Designing a minibinder against a tail fiber protein

The site on this tail fiber protein posed two chemical problems at once. An exposed strand offered backbone groups that needed precisely aligned hydrogen-bond partners, while the neighbouring methionine, valine and aromatic side chains needed a nonpolar cover of matching shape. The structures here were generated by a model, and every effect on binding was computed from them rather than measured.

Target sequence: MAAGLQCFDAQGRLTLDVTDRMGRVVGSVLTGNNAGDITDSGMSYGDPWFMVVLQPGQSEGYFYQGGAVVTKWRPAVTINGNNISWTAGVPSLLIYGVY

Starting binder, 79 residues: SKRYRLLIGGKIDIELNLPDPGFDDEEVQERLDAIREAAESGDEEAVEQLLETANSEDKAAGIAATIVVQAILIILEQR

Here is the predicted structure of the unmutated complex.
Amino acid sequence: MAAGLQCFDAQGRLTLDVTDRMGRVVGSVLTGNNAGDITDSGMSYGDPWFMVVLQPGQSEGYFYQGGAVVTKWRPAVTINGNNISWTAGVPSLLIYGVY
Amino acid sequence: SKRYRLLIGGKIDIELNLPDPGFDDEEVQERLDAIREAAESGDEEAVEQLLETANSEDKAAGIAATIVVQAILIILEQR
């Protein structure tokens, strides 16, 4: 849990000051081989950004497999409000946040 | 949104996506290059110093650098 990213005071105000001057990591997820999605209310606090990091040993590109060209790409990611969704693709670490 | 690709040490392959208005692509890329070089040297203090410098800027390029530095620190922690 990234507790230092979303700290609130007794009045419910955000006290961790990363959002005033820099982007804030809200969370992360391993995408695996399949499409998926998660919902995270932290995404409501600013403009979204995301980062897709290939898992170790994974590559993108064109590959020959069984005499055919196979293409592999990291997931395409869509952020819609609090929902973060991705397409099936190369297993990756998806880091997402707001700024 | 803008996409920025960062390959660290030939092993850590990052694609960063940011909203796109107000970002100066050359300025963002310069900062990302500096962070890549610091991370490849294994100098986490240098990476954190780049974060502090980027954080003192009130520009989109500073925000992008801050995001990448935070992500790199997370990735390095998993090593």

In the starting model, the binder's second strand paired with the target, its Asp13, Glu15 and Asn17 making backbone hydrogen bonds to target Leu54, Val52 and Phe50, respectively. Its third helix covered the adjacent nonpolar surface. Each round mutated the incumbent, meaning the best design so far. Residues below belong to the binder unless assigned to the target.

Round 1. I12R, N17D and A71I ranked far lower than the start. Ile12 had grazed target Val53, Asn17 had rested on target Phe50, and Ala71 on target Met51. The variant had no reliable pose. Crowding by the larger Ile71 was one possible cause, but the two new charges could also have mattered.

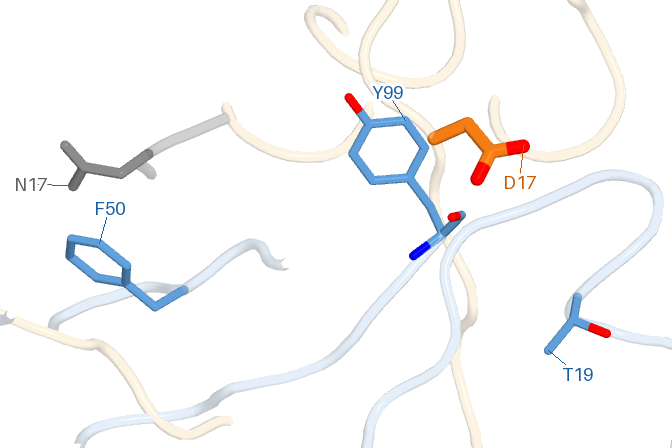
N17D overlaid on the earlier pose near target Thr19, Phe50 and Tyr99, with the old side chain gray, the new one orange and target residues blue. Here and below, any dashes link polar atoms that lie close in one sampled model; the text follows the consensus of the predictions, so the two can differ.

Round 2. I14L, N17T and A71G improved predicted binding, and this design became the incumbent. Leu14 still lay against target Met51 and Val53, and Thr17 kept the pairing with target Phe50. Gly71 only brushed target Met51 and Ile95, while Arg79 gained contacts with the target's Leu54 backbone and Pro56. Threonine suits strands, and glycine may have let the helix settle closer, but no mutation was tested alone.

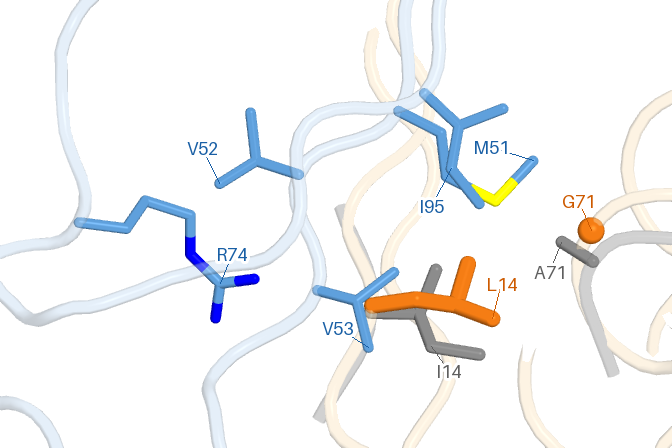
I14L and A71G with target Met51, Val53 and Ile95.

Round 3. E15F and R79W ranked worse than the incumbent. Phe15 kept its backbone bond and touched target Leu54 as well as Arg74, but Asp13 lost a hydrogen bond to that arginine. Trp79 gave up the bond to target Leu54 and lay against target Val53, Gln55 and Pro56. The added aromatic surface may not have repaid the lost polar interactions.

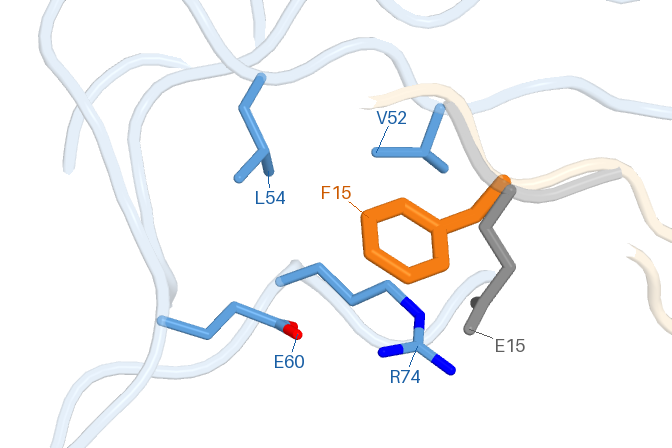
E15F with target Val52, Leu54, Glu60 and Arg74.

Round 4. L14I and L16H were predicted to be very harmful. Both leucines had contacted target Met51, and the variant could not be placed with confidence. Since the starting design had accommodated Ile14, suspicion fell on His16, a polar ring in a nonpolar patch.

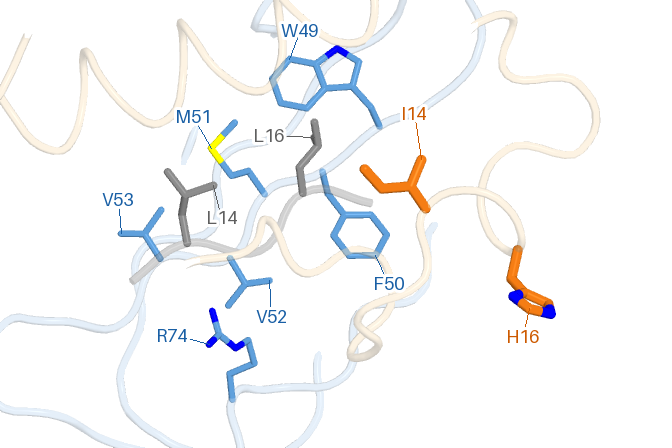
L14I and L16H overlaid on the earlier pose near target Trp49, Met51 and Val53.

Round 5. With D13N, L51F and V68L, predicted binding was reduced. Asn13 preserved the strand pairing but replaced the salt bridge to target Arg74 with a hydrogen bond. Position 51 switched from target Met22 to target Leu16, Leu68 remained marginal, and Arg79 lost its contacts. Removing the charge pair plausibly contributed.

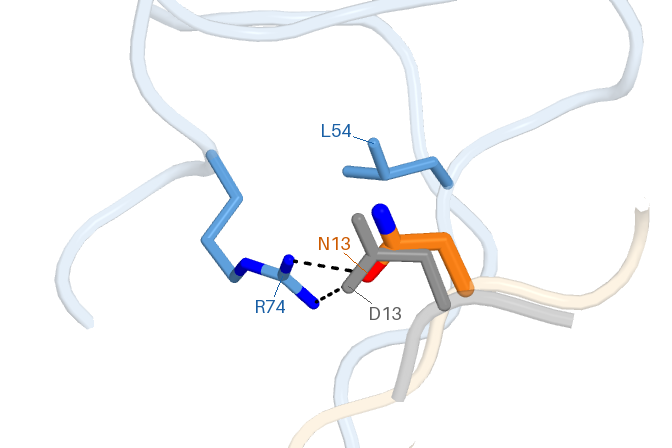
D13N with target Leu54 and Arg74.

Round 6. The combination of E52R, I67L and G71L ranked lower. The binder shifted: position 67 left target Gly23 and Trp49, position 52 left target Met1, and Leu71 found no steady partner. Leu18, Ile74 and Ile75 also lost their packing. Such widespread losses suggested that the reshaped helix face no longer fitted.

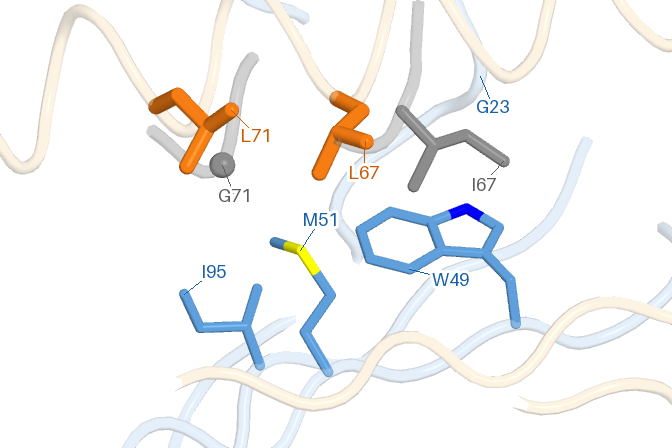
I67L and G71L with target Gly23, Trp49, Met51 and Ile95.

Round 7. R5E, I67L and R79Q sharply reduced predicted binding. Arg5 had sat near target Arg74, so reversing its charge might have looked attractive, yet no dependable pose emerged. Ile67 had covered target Gly23 and Trp49, and Arg79 had bonded to target Leu54. Leu67 was again a suspect, although the contacts could not settle the cause.

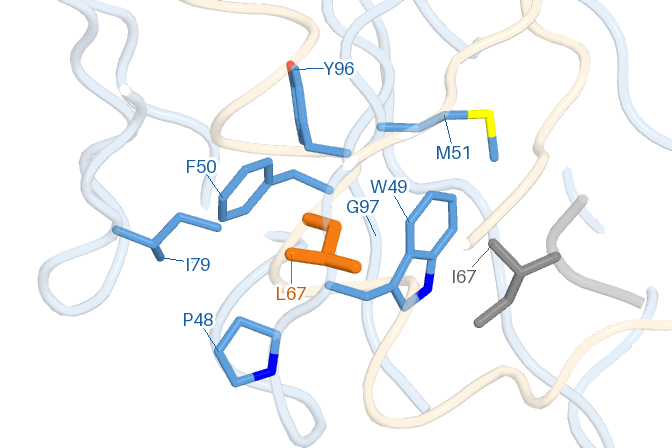
I67L overlaid on the earlier pose near target Pro48, Trp49, Phe50 and Met51.

Round 8. V68D and G71Q ranked far worse. Val68 and Gly71 had both lain at the edge of contact with target Met51, and their replacement left the pose uncertain. Burying an acid and an amide there would probably strip away their water without supplying new partners.

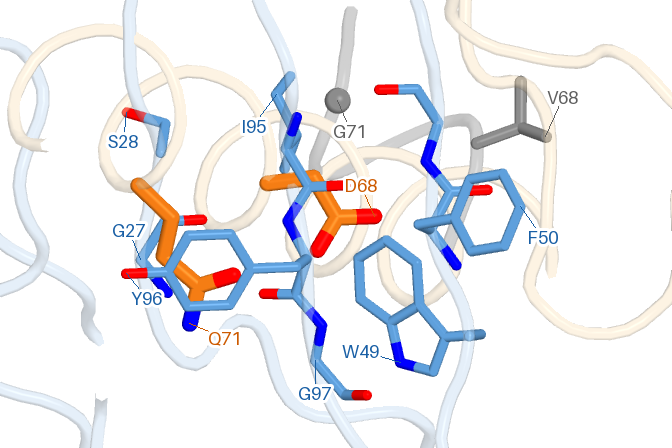
G71Q and V68D overlaid on the earlier pose near target Trp49, Met51 and Ile95.

Round 9. T17W and V68M were predicted to be harmful. Trp17 made the same kinds of contact with target Phe50 as threonine had, and Met68 still only skimmed target Met51. The extra bulk brought no evident gain, while Thr66 lost its contact with target Met22.

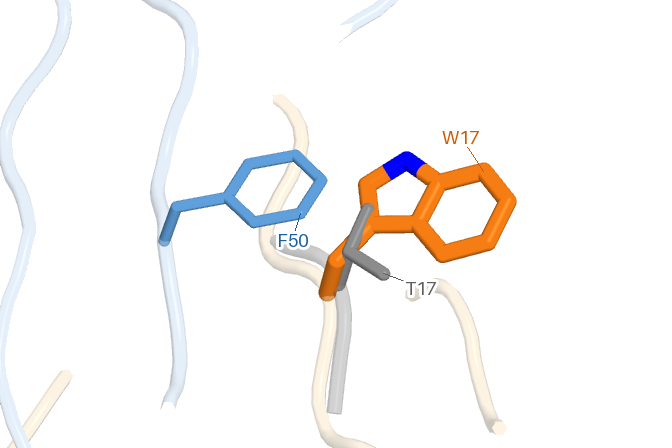
T17W with target Phe50.

Round 10. T53A and R79Q left predicted binding essentially unchanged, and the incumbent stayed. Position 53 had no steady target contact in either form. Gln79 lost the hydrogen bond to target Leu54 and the packing against target Pro56, which suggested that these terminal contacts were worth little.

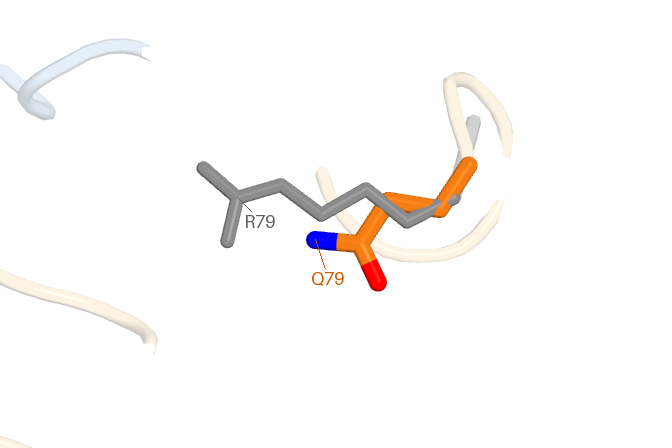
R79Q, with the old binder overlaid on the new pose and no target residue close enough to draw.

Round 11. Predicted binding fell steeply with L14Y, L51I and Q78Y. Leu14 had sat against target Met51 and Val53, Leu51 against target Met22, and Gln78 loosely by target Gly12 and Leu93. Tyrosine may have been too large or polar for position 14, but without a trustworthy pose this remained a guess.

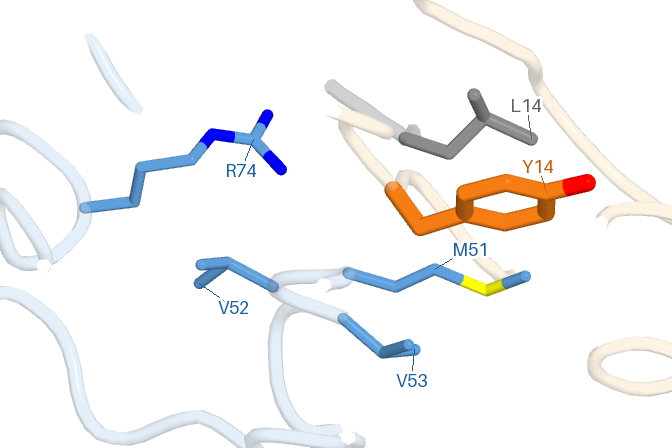
L14Y with target Met51, Val52, Val53 and Arg74.

Round 12. E15A and Q70S ranked much lower. Glu15 had leaned on target Arg74, while Gln70 had hydrogen-bonded to the target's Gln6 and Gly23 backbone and touched its Val25. The variant had no convincing placement, perhaps because the shorter side chains could not reach those partners.

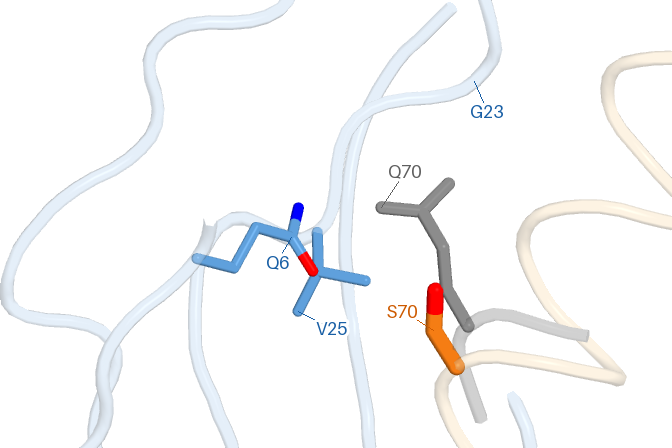
Q70S overlaid on the earlier pose near target Gln6, Gly23 and Val25.

Round 13. L18M and N55R were predicted to be helpful and were carried forward. Leu18 had contacted target Trp49; the more flexible Met18 reached target Tyr99 instead, and Leu16 took up contact with the tryptophan. Arg55 had no steady target partner in this model, so repacking was the visible explanation, though a longer-range charge effect was possible.

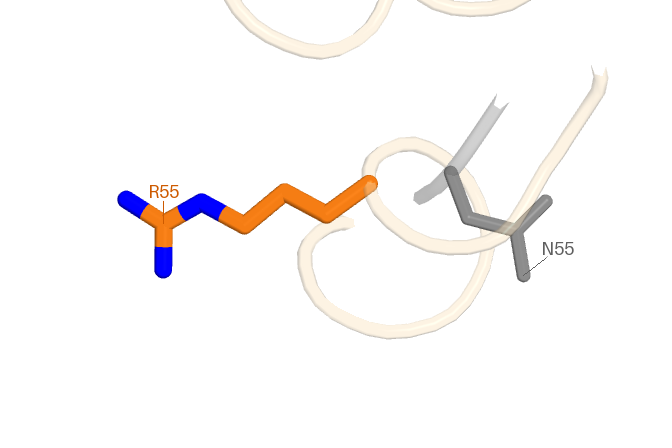
N55R, with no target residue close enough to draw.

Round 14. P21V and E44M ranked higher, giving a new incumbent. In its loop, Val21 only grazed target Tyr99, as proline had, and position 44 in the second helix made no steady target contact before or after. The contacts did not explain the gain.

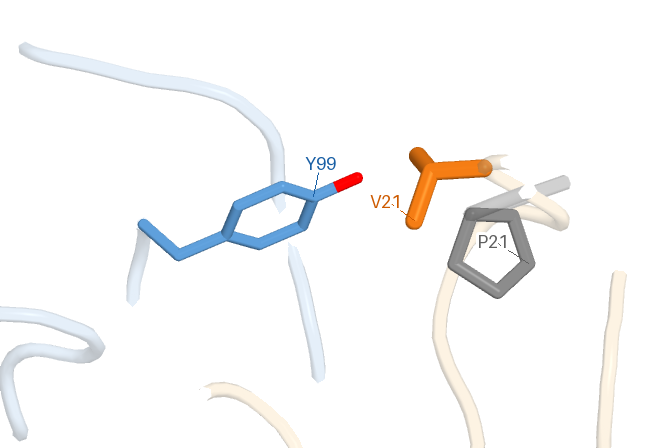
P21V with target Tyr99.

Round 15. E37K, D58N and R79Q reduced predicted binding. Positions 37 and 58 had no steady target partners, and Gln79 again let go of target Leu54 and Pro56. Because that loss had appeared harmless in round 10, the other mutations or the changed background may have been responsible.

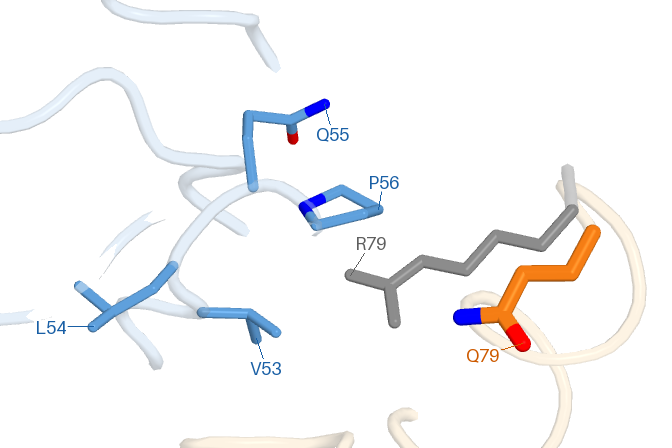
R79Q with target Val53, Leu54, Gln55 and Pro56.

Round 16. E15D and I67P ranked far below the incumbent. Asp15 retained the contacts with target Val52 and Arg74. Pro67 kept target Trp49 but lost target Gly23; elsewhere, Leu16 regained target Met51 and Arg79 lost its hydrogen bond. Proline lacks the backbone NH that a helix needs, making distortion of the third helix the likelier cause.

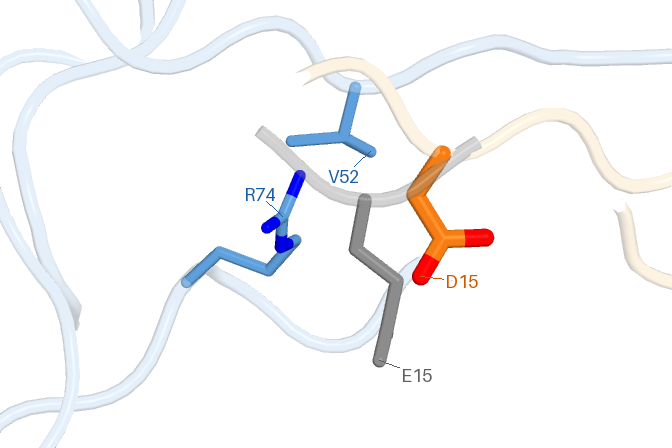
E15D with target Val52 and Arg74.

Round 17. The variant carrying G62I and Q70E was predicted to bind more weakly. Position 62 stayed out of steady contact, Glu70 lost the bond to target Gly23 and loosened from target Val25, and Arg79 disengaged. Glutamine can donate a hydrogen bond to a backbone carbonyl and glutamate cannot, which could account for the result.

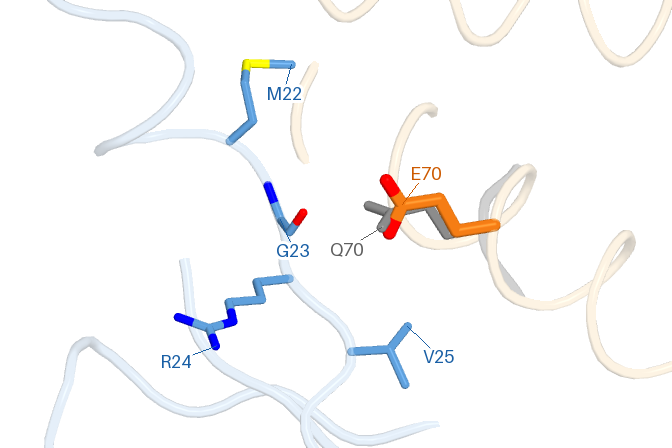
Q70E with target Met22, Gly23, Arg24 and Val25.

Round 18. With E48Y, D58N and T66I, the design was predicted to bind more tightly and became the incumbent. Tyr48 made a new contact with target Thr15, Ile66 turned a glancing touch on target Met22 into packing, and Asn58 brushed the same methionine. Added nonpolar contact was a reasonable explanation, though the individual contributions were not separated.

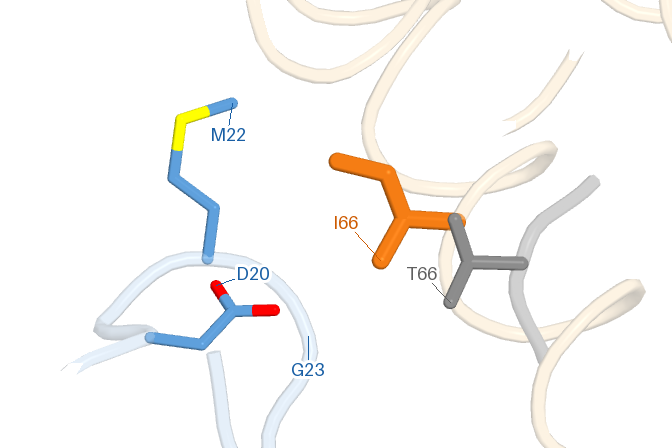
T66I with target Asp20, Met22 and Gly23.

The best design overall came from round 18 and ranked far higher than the start, with a confidently predicted interface. It carried I14L, N17T, L18M, P21V, E44M, E48Y, N55R, D58N, T66I and A71G. In this model, Arg55 formed a salt bridge with target Asp20 and a hydrogen bond to the backbone of target Thr15.

Final sequence: SKRYRLLIGGKIDLELTMPDVGFDDEEVQERLDAIREAAESGDMEAVYQLLETARSENKAAGIAAIIVVQGILIILEQR

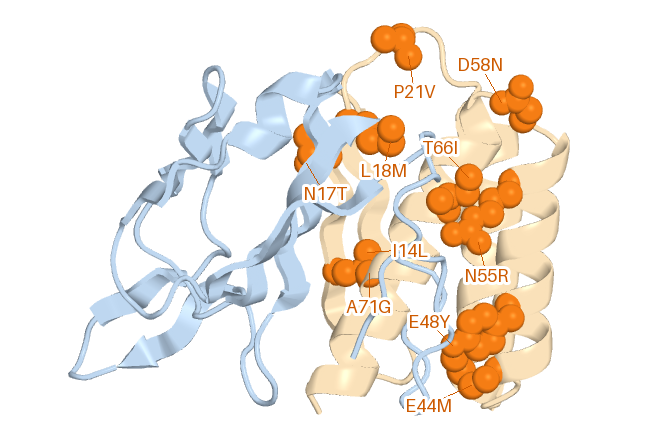
The whole final complex, with the target pale blue, the binder pale orange and side chains that differ from the start as orange spheres.

The predictions favored a binder whose positions 13, 15 and 17 paired with the target's exposed strand, with Asp13 and Glu15 beside target Arg74 and a compact threonine at 17. The alternating positions 14, 16 and 18 suited medium-sized nonpolar side chains covering target Met51, Val53, Trp49 and Tyr99. On the third helix, the favored pattern was isoleucine at 63, 66, 67, 74 and 75, a glutamine at 70 able to reach target Gly23, and a very small residue at 71. Tyr48 and Arg55 extended the modelled interface to target Thr15 and Asp20, whereas Arg79 appeared dispensable.

Because mutations always came in groups, the cautions remained inferences. The predictions disfavored designs with bulk at 68 or 71, polar groups in the nonpolar patch, aromatic replacements along the pairing strand, leucine or proline at 67, or loss of the charge at 13 or the amide at 70.